Q: The target is a KTSC domain-containing protein from Pedobacter.

Its sequence: MKTRLLNTRNKIVTPSSGTTNHVDYAEHKQVLEIAYTGGKTYHYYNVDLNVWNEYRTEVLNGGSSGVFVNTRIKPVYHNYEQIY

The starting minibinder: MTELERKLAELYEALARLPNDPEEERGSEALARIKSAYAEEVRRASPEDRAAVKREMERYGSGFASFRKYIVEAVQ

Structure prediction before any mutation:
């Protein structure tokens, strides 16, 4: 069936993470997508591009996706939707 | 290892392993407990011990920026 996944070129697969399977970001929509290892996927709305750039940089430089989510995303962005 | 360093490691592990569901309250409570215990340890520590922890956090690379920011702000 058609997926609600963003599937942008920003997508980062995070197989080493105990928290996320992948993260993605739609720049024109300002939507952050997080696929959690528990099988649920969320869209967080109104996430500024600079926050995504920090996330991408931290993950690509070996930082924990889970620490970023739990310190910078979940406490800050309360407008979200579970899409799976 | 100092008590602050041990609490720092506990905080990192707790942050990394919080429940995935953003609606799950148990994760937030666990984080708050660990964060509160860490802040109390920092409050009791000498200025020298606090400075040493800040220097240790600065040795970490850019891949831990969110964690460093979180800890540095907590010791101020």
């Amino acid at each position: 069936m058609k997926t609600r996944l963003l599937n942008t070129r920003n997508k980062i697969v995070t197989p080493s993470s105990g928290t996320t399977n992948h993260v993605d970001y739609a720049e024109h929509k300002q939507v952050l997508e997080i696929a959690y290892t528990g099988g649920k996927t969320y869209h967080y709305y109104n996430v500024d591009l600079n926050v995504w750039n920090e996330y991408r940089t931290e993950v690509l430089n070996g930082g924990s996706s889970g620490v970023f989510v739990n310190t910078r995303i979940k406490p800050v962005y309360h407008n979200y939707e579970q899409i799976y | 290892m100092t008590e602050l360093e041990r609490k720092l490691a506990e905080l990192y592990e707790a942050l990394a392993r919080l429940p995935n569901d953003p609606e799950e309250e148990r994760g937030s409570e666990a984080l708050a407990r660990i964060k509160s215990a860490y802040a109390e340890e920092v409050r009791r520590a000498s200025p020298e011990d606090r400075a040493a922890v800040k220097r240790e956090m600065e040795r970490y690379g850019s891949g831990f920026a969110s964690f460093r920011k979180y800890i540095v702000e907590a010791v101020q």

A: Every structure and every effect on binding described here comes from computation, with no experimental measurement behind it.

Q: The first round makes L31Y + F67W in the binder. L31, in helix 2, grazes target N70, and F67, in helix 4, rests against target V67. What happens?

A: The pair is predicted to destabilize the complex severely, and no reliable binding pose emerges. Both side chains grow, so crowding is plausible. The starting design remains the current lead.

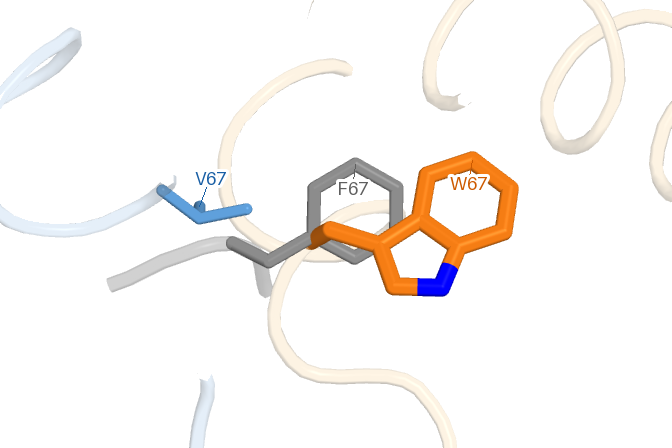
F67W beside target V67, overlaid on the earlier pose, with the old side chain gray, the new one orange and target residues blue. Throughout, dashed lines are the polar contacts of just the one model drawn; the description keeps to bonds found in a majority of the models.

Q: What about L15I + N20G? L15, in helix 1, contacts target V67 and T71 and makes a backbone hydrogen bond to N70. N20, in the following loop, lies against target Y36.

A: This is expected to help greatly and becomes the current lead. Of the old L15 contacts, I15 keeps only V67, but G20 forms a backbone hydrogen bond to Y36, and the backbones of binder L18 and D21 bond to target N70 and K74. Glycine's flexibility may let the loop settle closer, though either change could be responsible.

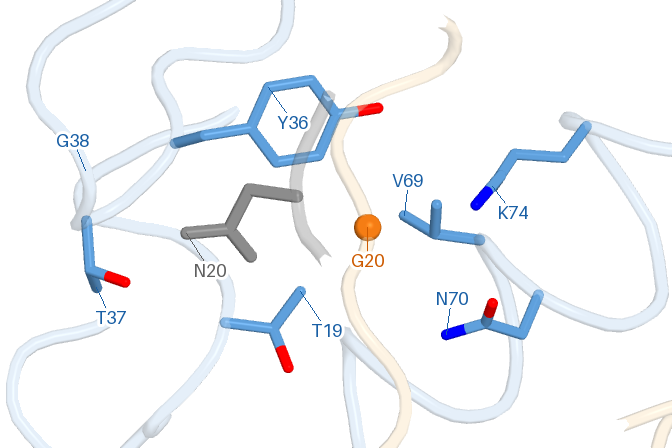
N20G with target T19, Y36, N70 and K74.

Q: Next is I15L + E23L. I15 touches target V67, while loop residue E23 leans on target Y80 and hydrogen-bonds to it.

A: A large destabilization is predicted, with no dependable pose, so both are dropped. Leucine cannot make glutamate's hydrogen bond, and reverting position 15 may also cost something.

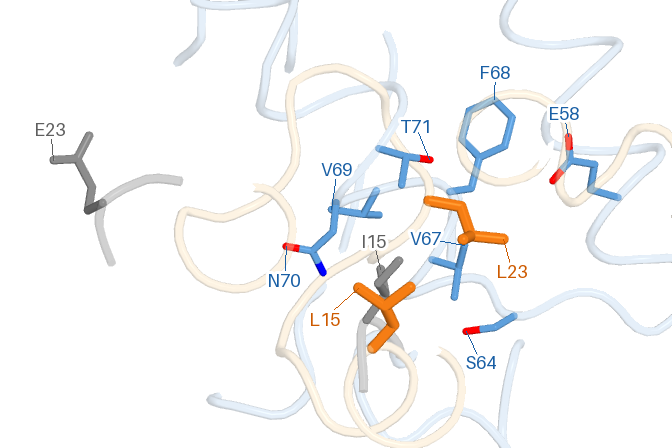
E23L + I15L overlaid on the earlier pose, with target V67, N70 and T71.

Q: And Y12I + L18G? Y12, in helix 1, covers target S64 and V67 and hydrogen-bonds to the S64 backbone. Loop residue L18 meets target N70 through both side chain and backbone.

A: They are expected to hurt badly, leaving the binder's placement uncertain and the current lead unchanged. Losing the tyrosine and the leucine side chain probably weakens neighboring anchors together.

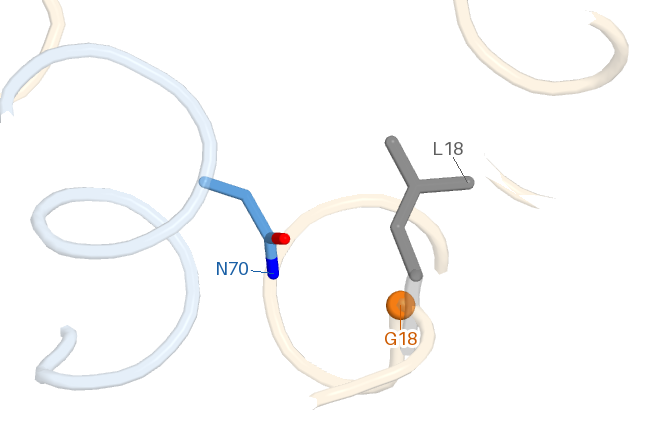
L18G beside target N70.

Q: How does Y12S + F67K fare? Y12 sits on target S64 and V67, and binder F67 now only brushes V67.

A: It is predicted to destabilize the complex strongly and is discarded. S12 and K67 each just skim V67, and binder S66 loses hold of target R72. Serine is probably too short to replace tyrosine, although the lysine may contribute.

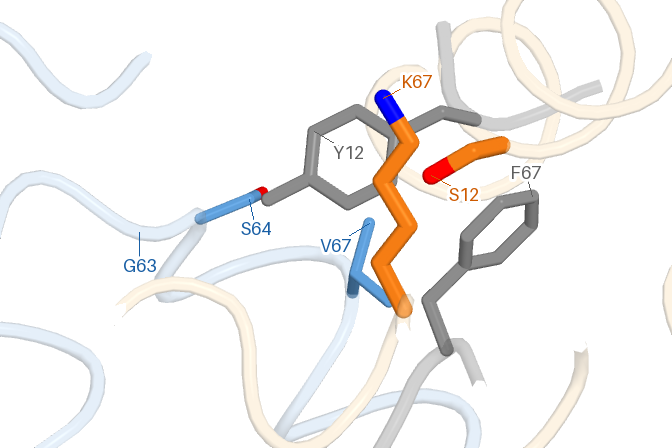
Y12S + F67K with target G63, S64 and V67.

Q: Then E23W + G27V, where E23 bonds to target Y80 and G27, in helix 2, is only just in touch with target K74?

A: Expect this to hurt a great deal: no convincing pose forms, and the current lead stands. Tryptophan removes the carboxylate that bonds to Y80, and valine adds bulk where there may be little room.

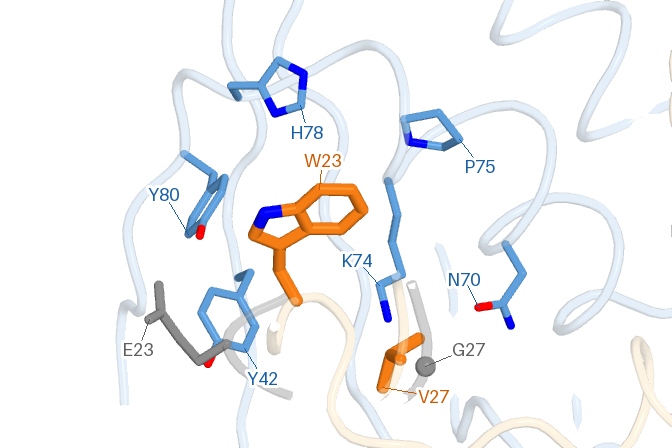
E23W + G27V overlaid on the earlier pose, with target Y42, K74 and Y80.

Q: What of E24V + S66D? Loop residue E24 grazes target K74. S66, in helix 4, hydrogen-bonds to target E58 and R72.

A: The pair is predicted to destabilize the complex and is not kept. V24 still grazes K74. D66 gains a salt bridge to R72 but loses the bonds to E58, and binder Y70 leaves target T71. An acid may suit the arginine while sitting poorly near the glutamate.

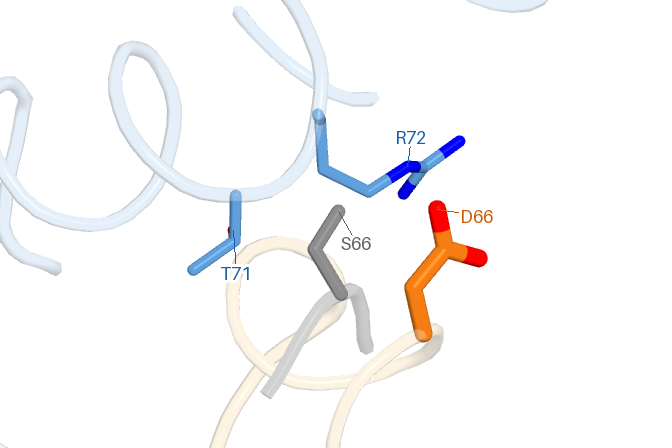
S66D with target T71 and R72, the old binder overlaid on the new pose.

Q: Now L18A + Y70Q. L18 lies against target N70, and binder Y70, in helix 4, against target T71.

A: These are expected to hurt heavily, with no trustworthy pose, so neither stays. Both shrink a side chain resting on the target's helix, which likely costs packing.

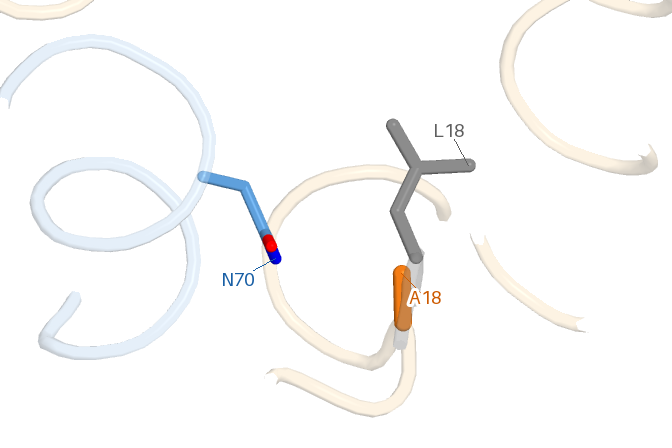
L18A beside target N70.

Q: How about L18I + E23G, with L18 on target N70 and E23 on target Y80?

A: Destabilization is predicted, and the current lead holds. I18 preserves both the packing and the backbone bond at N70, whereas G23 gives up Y80 and only brushes target Y42. That points to position 23 as the likelier cost.

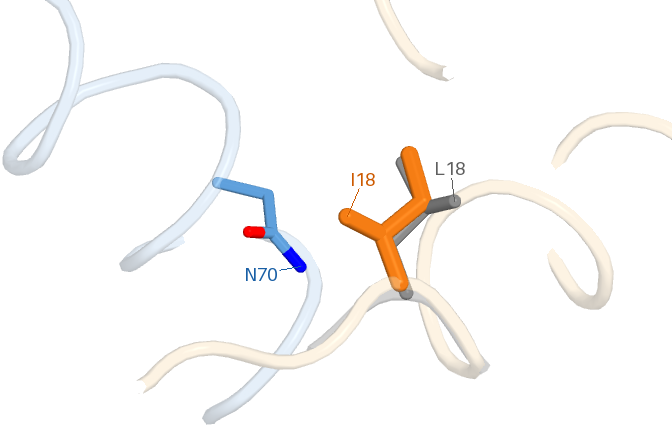
L18I beside target N70.

Q: Next comes P19N + E24Q, both in the loop. The backbone of P19 hydrogen-bonds to target K74, which E24 touches lightly.

A: They are predicted to destabilize the complex sharply and are set aside, with no clear pose. Proline may hold the loop in shape for that bond, and neutralizing E24 could weaken attraction to the lysine.

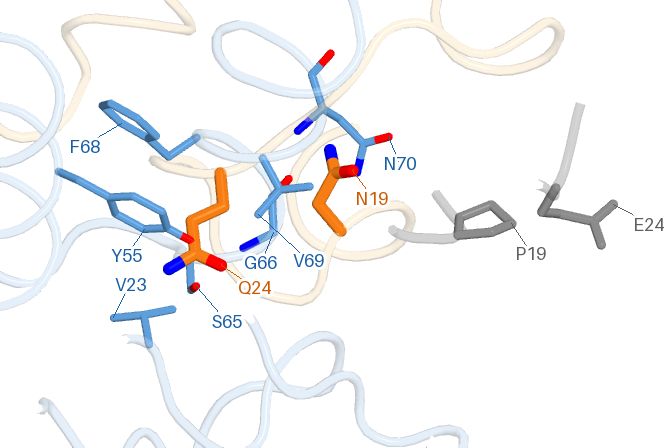
P19N + E24Q overlaid on the earlier pose, with target F68, V69 and N70.

Q: And Y12H + A16F? Y12 covers target S64 and V67, while A16, in helix 1, bonds through its backbone to target T19.

A: This is expected to hurt severely, yields no reliable pose and is dropped. Histidine may lack tyrosine's reach, and phenylalanine may obstruct the backbone's approach to T19.

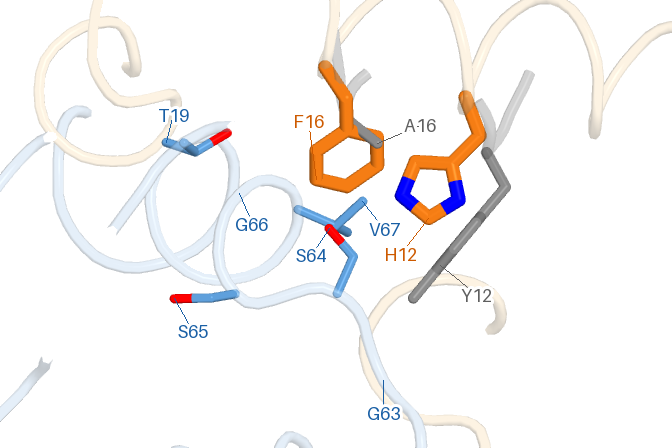
A16F + Y12H overlaid on the earlier pose, with target T19, S64 and V67.

Q: What does I15L + G20V do? I15 rests on target V67, and the G20 backbone bonds to target Y36.

A: It is predicted to destabilize the complex, so I15 and G20 stay. L15 regains target T71 and N70, and V20 nestles against target T19, Y36 and V69. However, the backbone bonds from position 20 to Y36 and from A16 to T19 disappear. The added packing may not make up for a displaced loop.

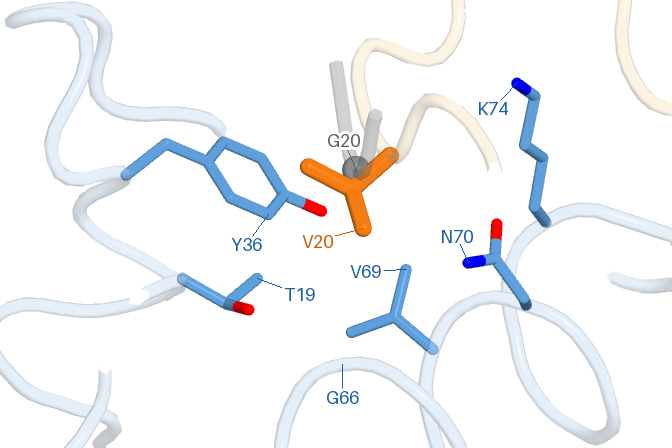
G20V with target T19, Y36 and V69.

Q: Then P22Q + S66E? Loop residue P22 sits among target Y36, Y42 and Y80, and S66 links target E58 and R72.

A: The pair is expected to hurt greatly and is rejected. Q22 hydrogen-bonds to target Y44 but leaves Y36, and the backbone bonds from binder L18, P19 and G20 vanish. E66 only skims target T71 and R72. Proline probably both fits the aromatic rings and organizes the loop.

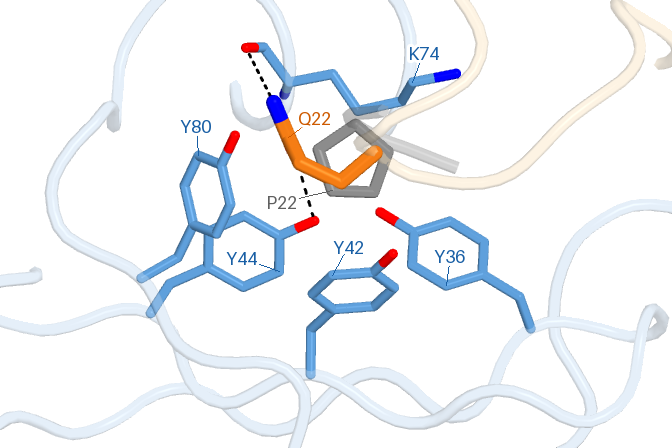
P22Q with target Y36, Y42, Y44 and Y80.

Q: What about A16W + E23D, given A16's backbone bond to target T19 and E23's bond to target Y80?

A: Strong destabilization is predicted, without a dependable pose, and the current lead is unchanged. Tryptophan may crowd the interface, while aspartate keeps the charge but may fall short of Y80.

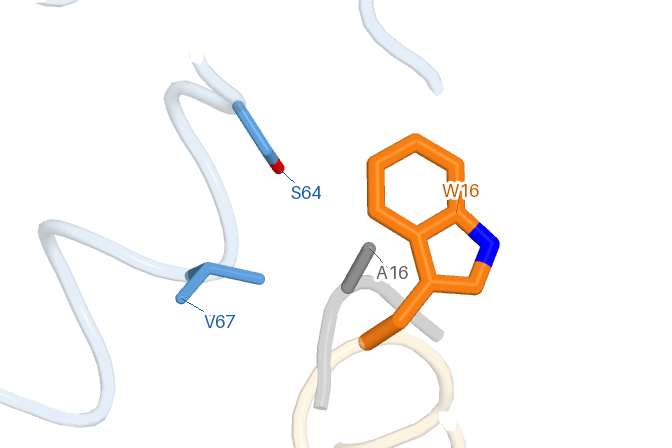
A16W with target S64 and V67.

Q: Now P19V + D21E. P19 bonds to target K74. Loop residue D21 forms a salt bridge with target K40, touches and hydrogen-bonds to Y42, and bonds to K74 through its backbone.

A: Together they are expected to hurt badly, and neither is kept. With no credible pose, the cause is unclear, though proline's constraint on the loop is again lost.

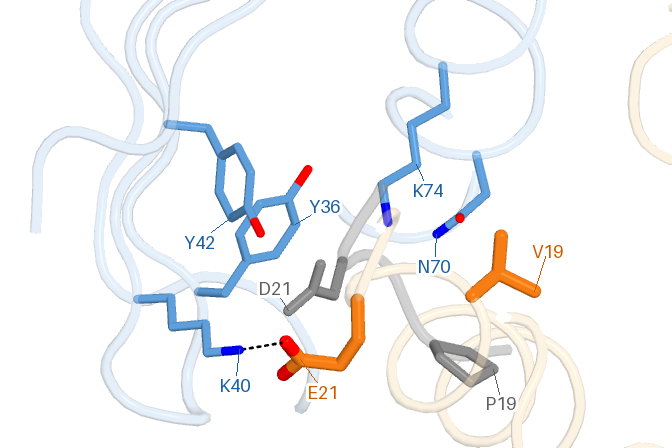
D21E + P19V with target Y36, K40, Y42 and K74.

Q: And D21S + Y70R? D21 engages target K40, Y42 and K74, and binder Y70 rests on target T71.

A: They are predicted to destabilize the complex severely, leaving no settled pose, so both go. Removing an acid and adding an arginine may be unfavorable on a surface bearing K40, R72 and K74.

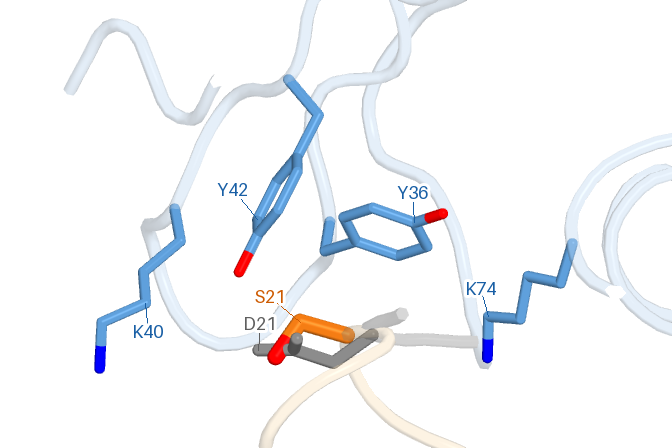
D21S with target Y36, K40, Y42 and K74.

Q: How does A16G + D21E fare? A16 has its backbone bond to target T19, and D21 its contacts with target K40, Y42 and K74.

A: It is predicted to stabilize the complex and becomes the current lead. G16 keeps the T19 bond. E21 loses the salt bridge and the Y42 hydrogen bond, but lies against target Y36 and Y42 and still bonds to K74. Binder P22 gains target Y44, while E23 loses its bond to Y80. Closer aromatic packing may explain the gain, though neither change is isolated. Since D21E also accompanied P19V, that earlier loss more likely reflects the missing proline.

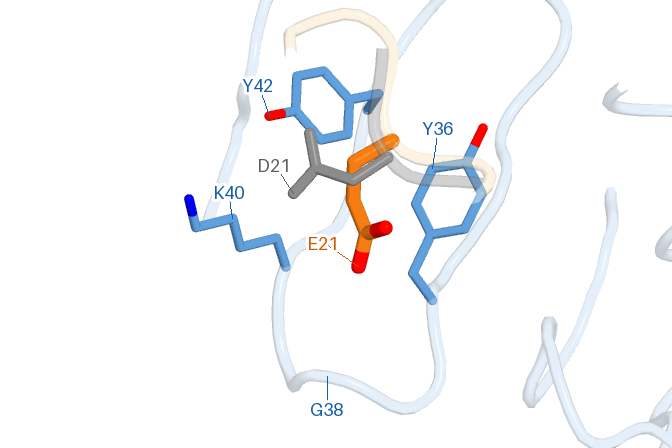
D21E with target Y36, G38, K40 and Y42.

Q: What of Y12L + P22E? Y12 holds target S64 and V67, and P22 contacts target Y36, Y42, Y44 and Y80.

A: This is expected to hurt greatly, with no reliable pose, and is discarded. Leucine cannot hydrogen-bond to S64 through its side chain, and glutamate is probably a poor substitute for proline among the tyrosines.

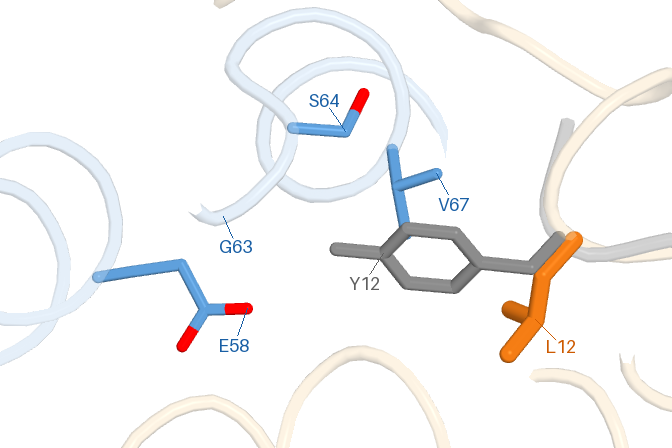
Y12L overlaid on the earlier pose, with target G63, S64 and V67.

Q: Which design comes out best overall?

A: The one carrying L15I + A16G + N20G + D21E. It is predicted to form a far more stable complex than the start, with a confidently modelled interface.

Its sequence: MTELERKLAELYEAIGRLPGEPEEERGSEALARIKSAYAEEVRRASPEDRAAVKREMERYGSGFASFRKYIVEAVQ

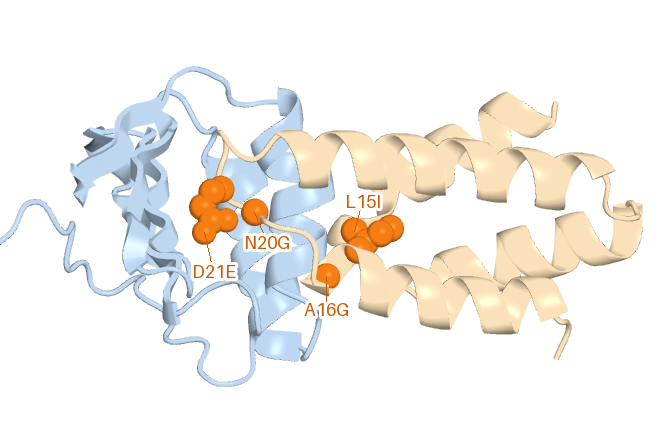
The final complex, with the target pale blue, the binder pale orange and the changed side chains as orange spheres.

Q: So what does this target want from a binder?

A: The predictions favor a closely fitting helix 1 and loop, although the changes come in pairs, so individual preferences are inferences. In the helix, tyrosine at 12 covers target S64 and V67, isoleucine at 15 meets V67, and a small residue at 16 lets the backbone reach T19.

The loop supplies backbone hydrogen bonds to target N70, K74 and Y36. It appears to need a leucine-sized side chain at 18, proline at 19 and glycine at 20. Glutamate at 21 and proline at 22 fit the target's tyrosine patch, and every variant that replaces E23 fares worse. Binder E24, L31 and S62 add contacts with target K74, T71 and E58, respectively.

The predictions argue against replacing Y12 or either loop proline, adding bulk at 16 or 20, putting an acid at 66, or swapping binder Y70 for glutamine or arginine. A new salt bridge or extra packing is not favored when it comes at the cost of the loop's backbone bonds.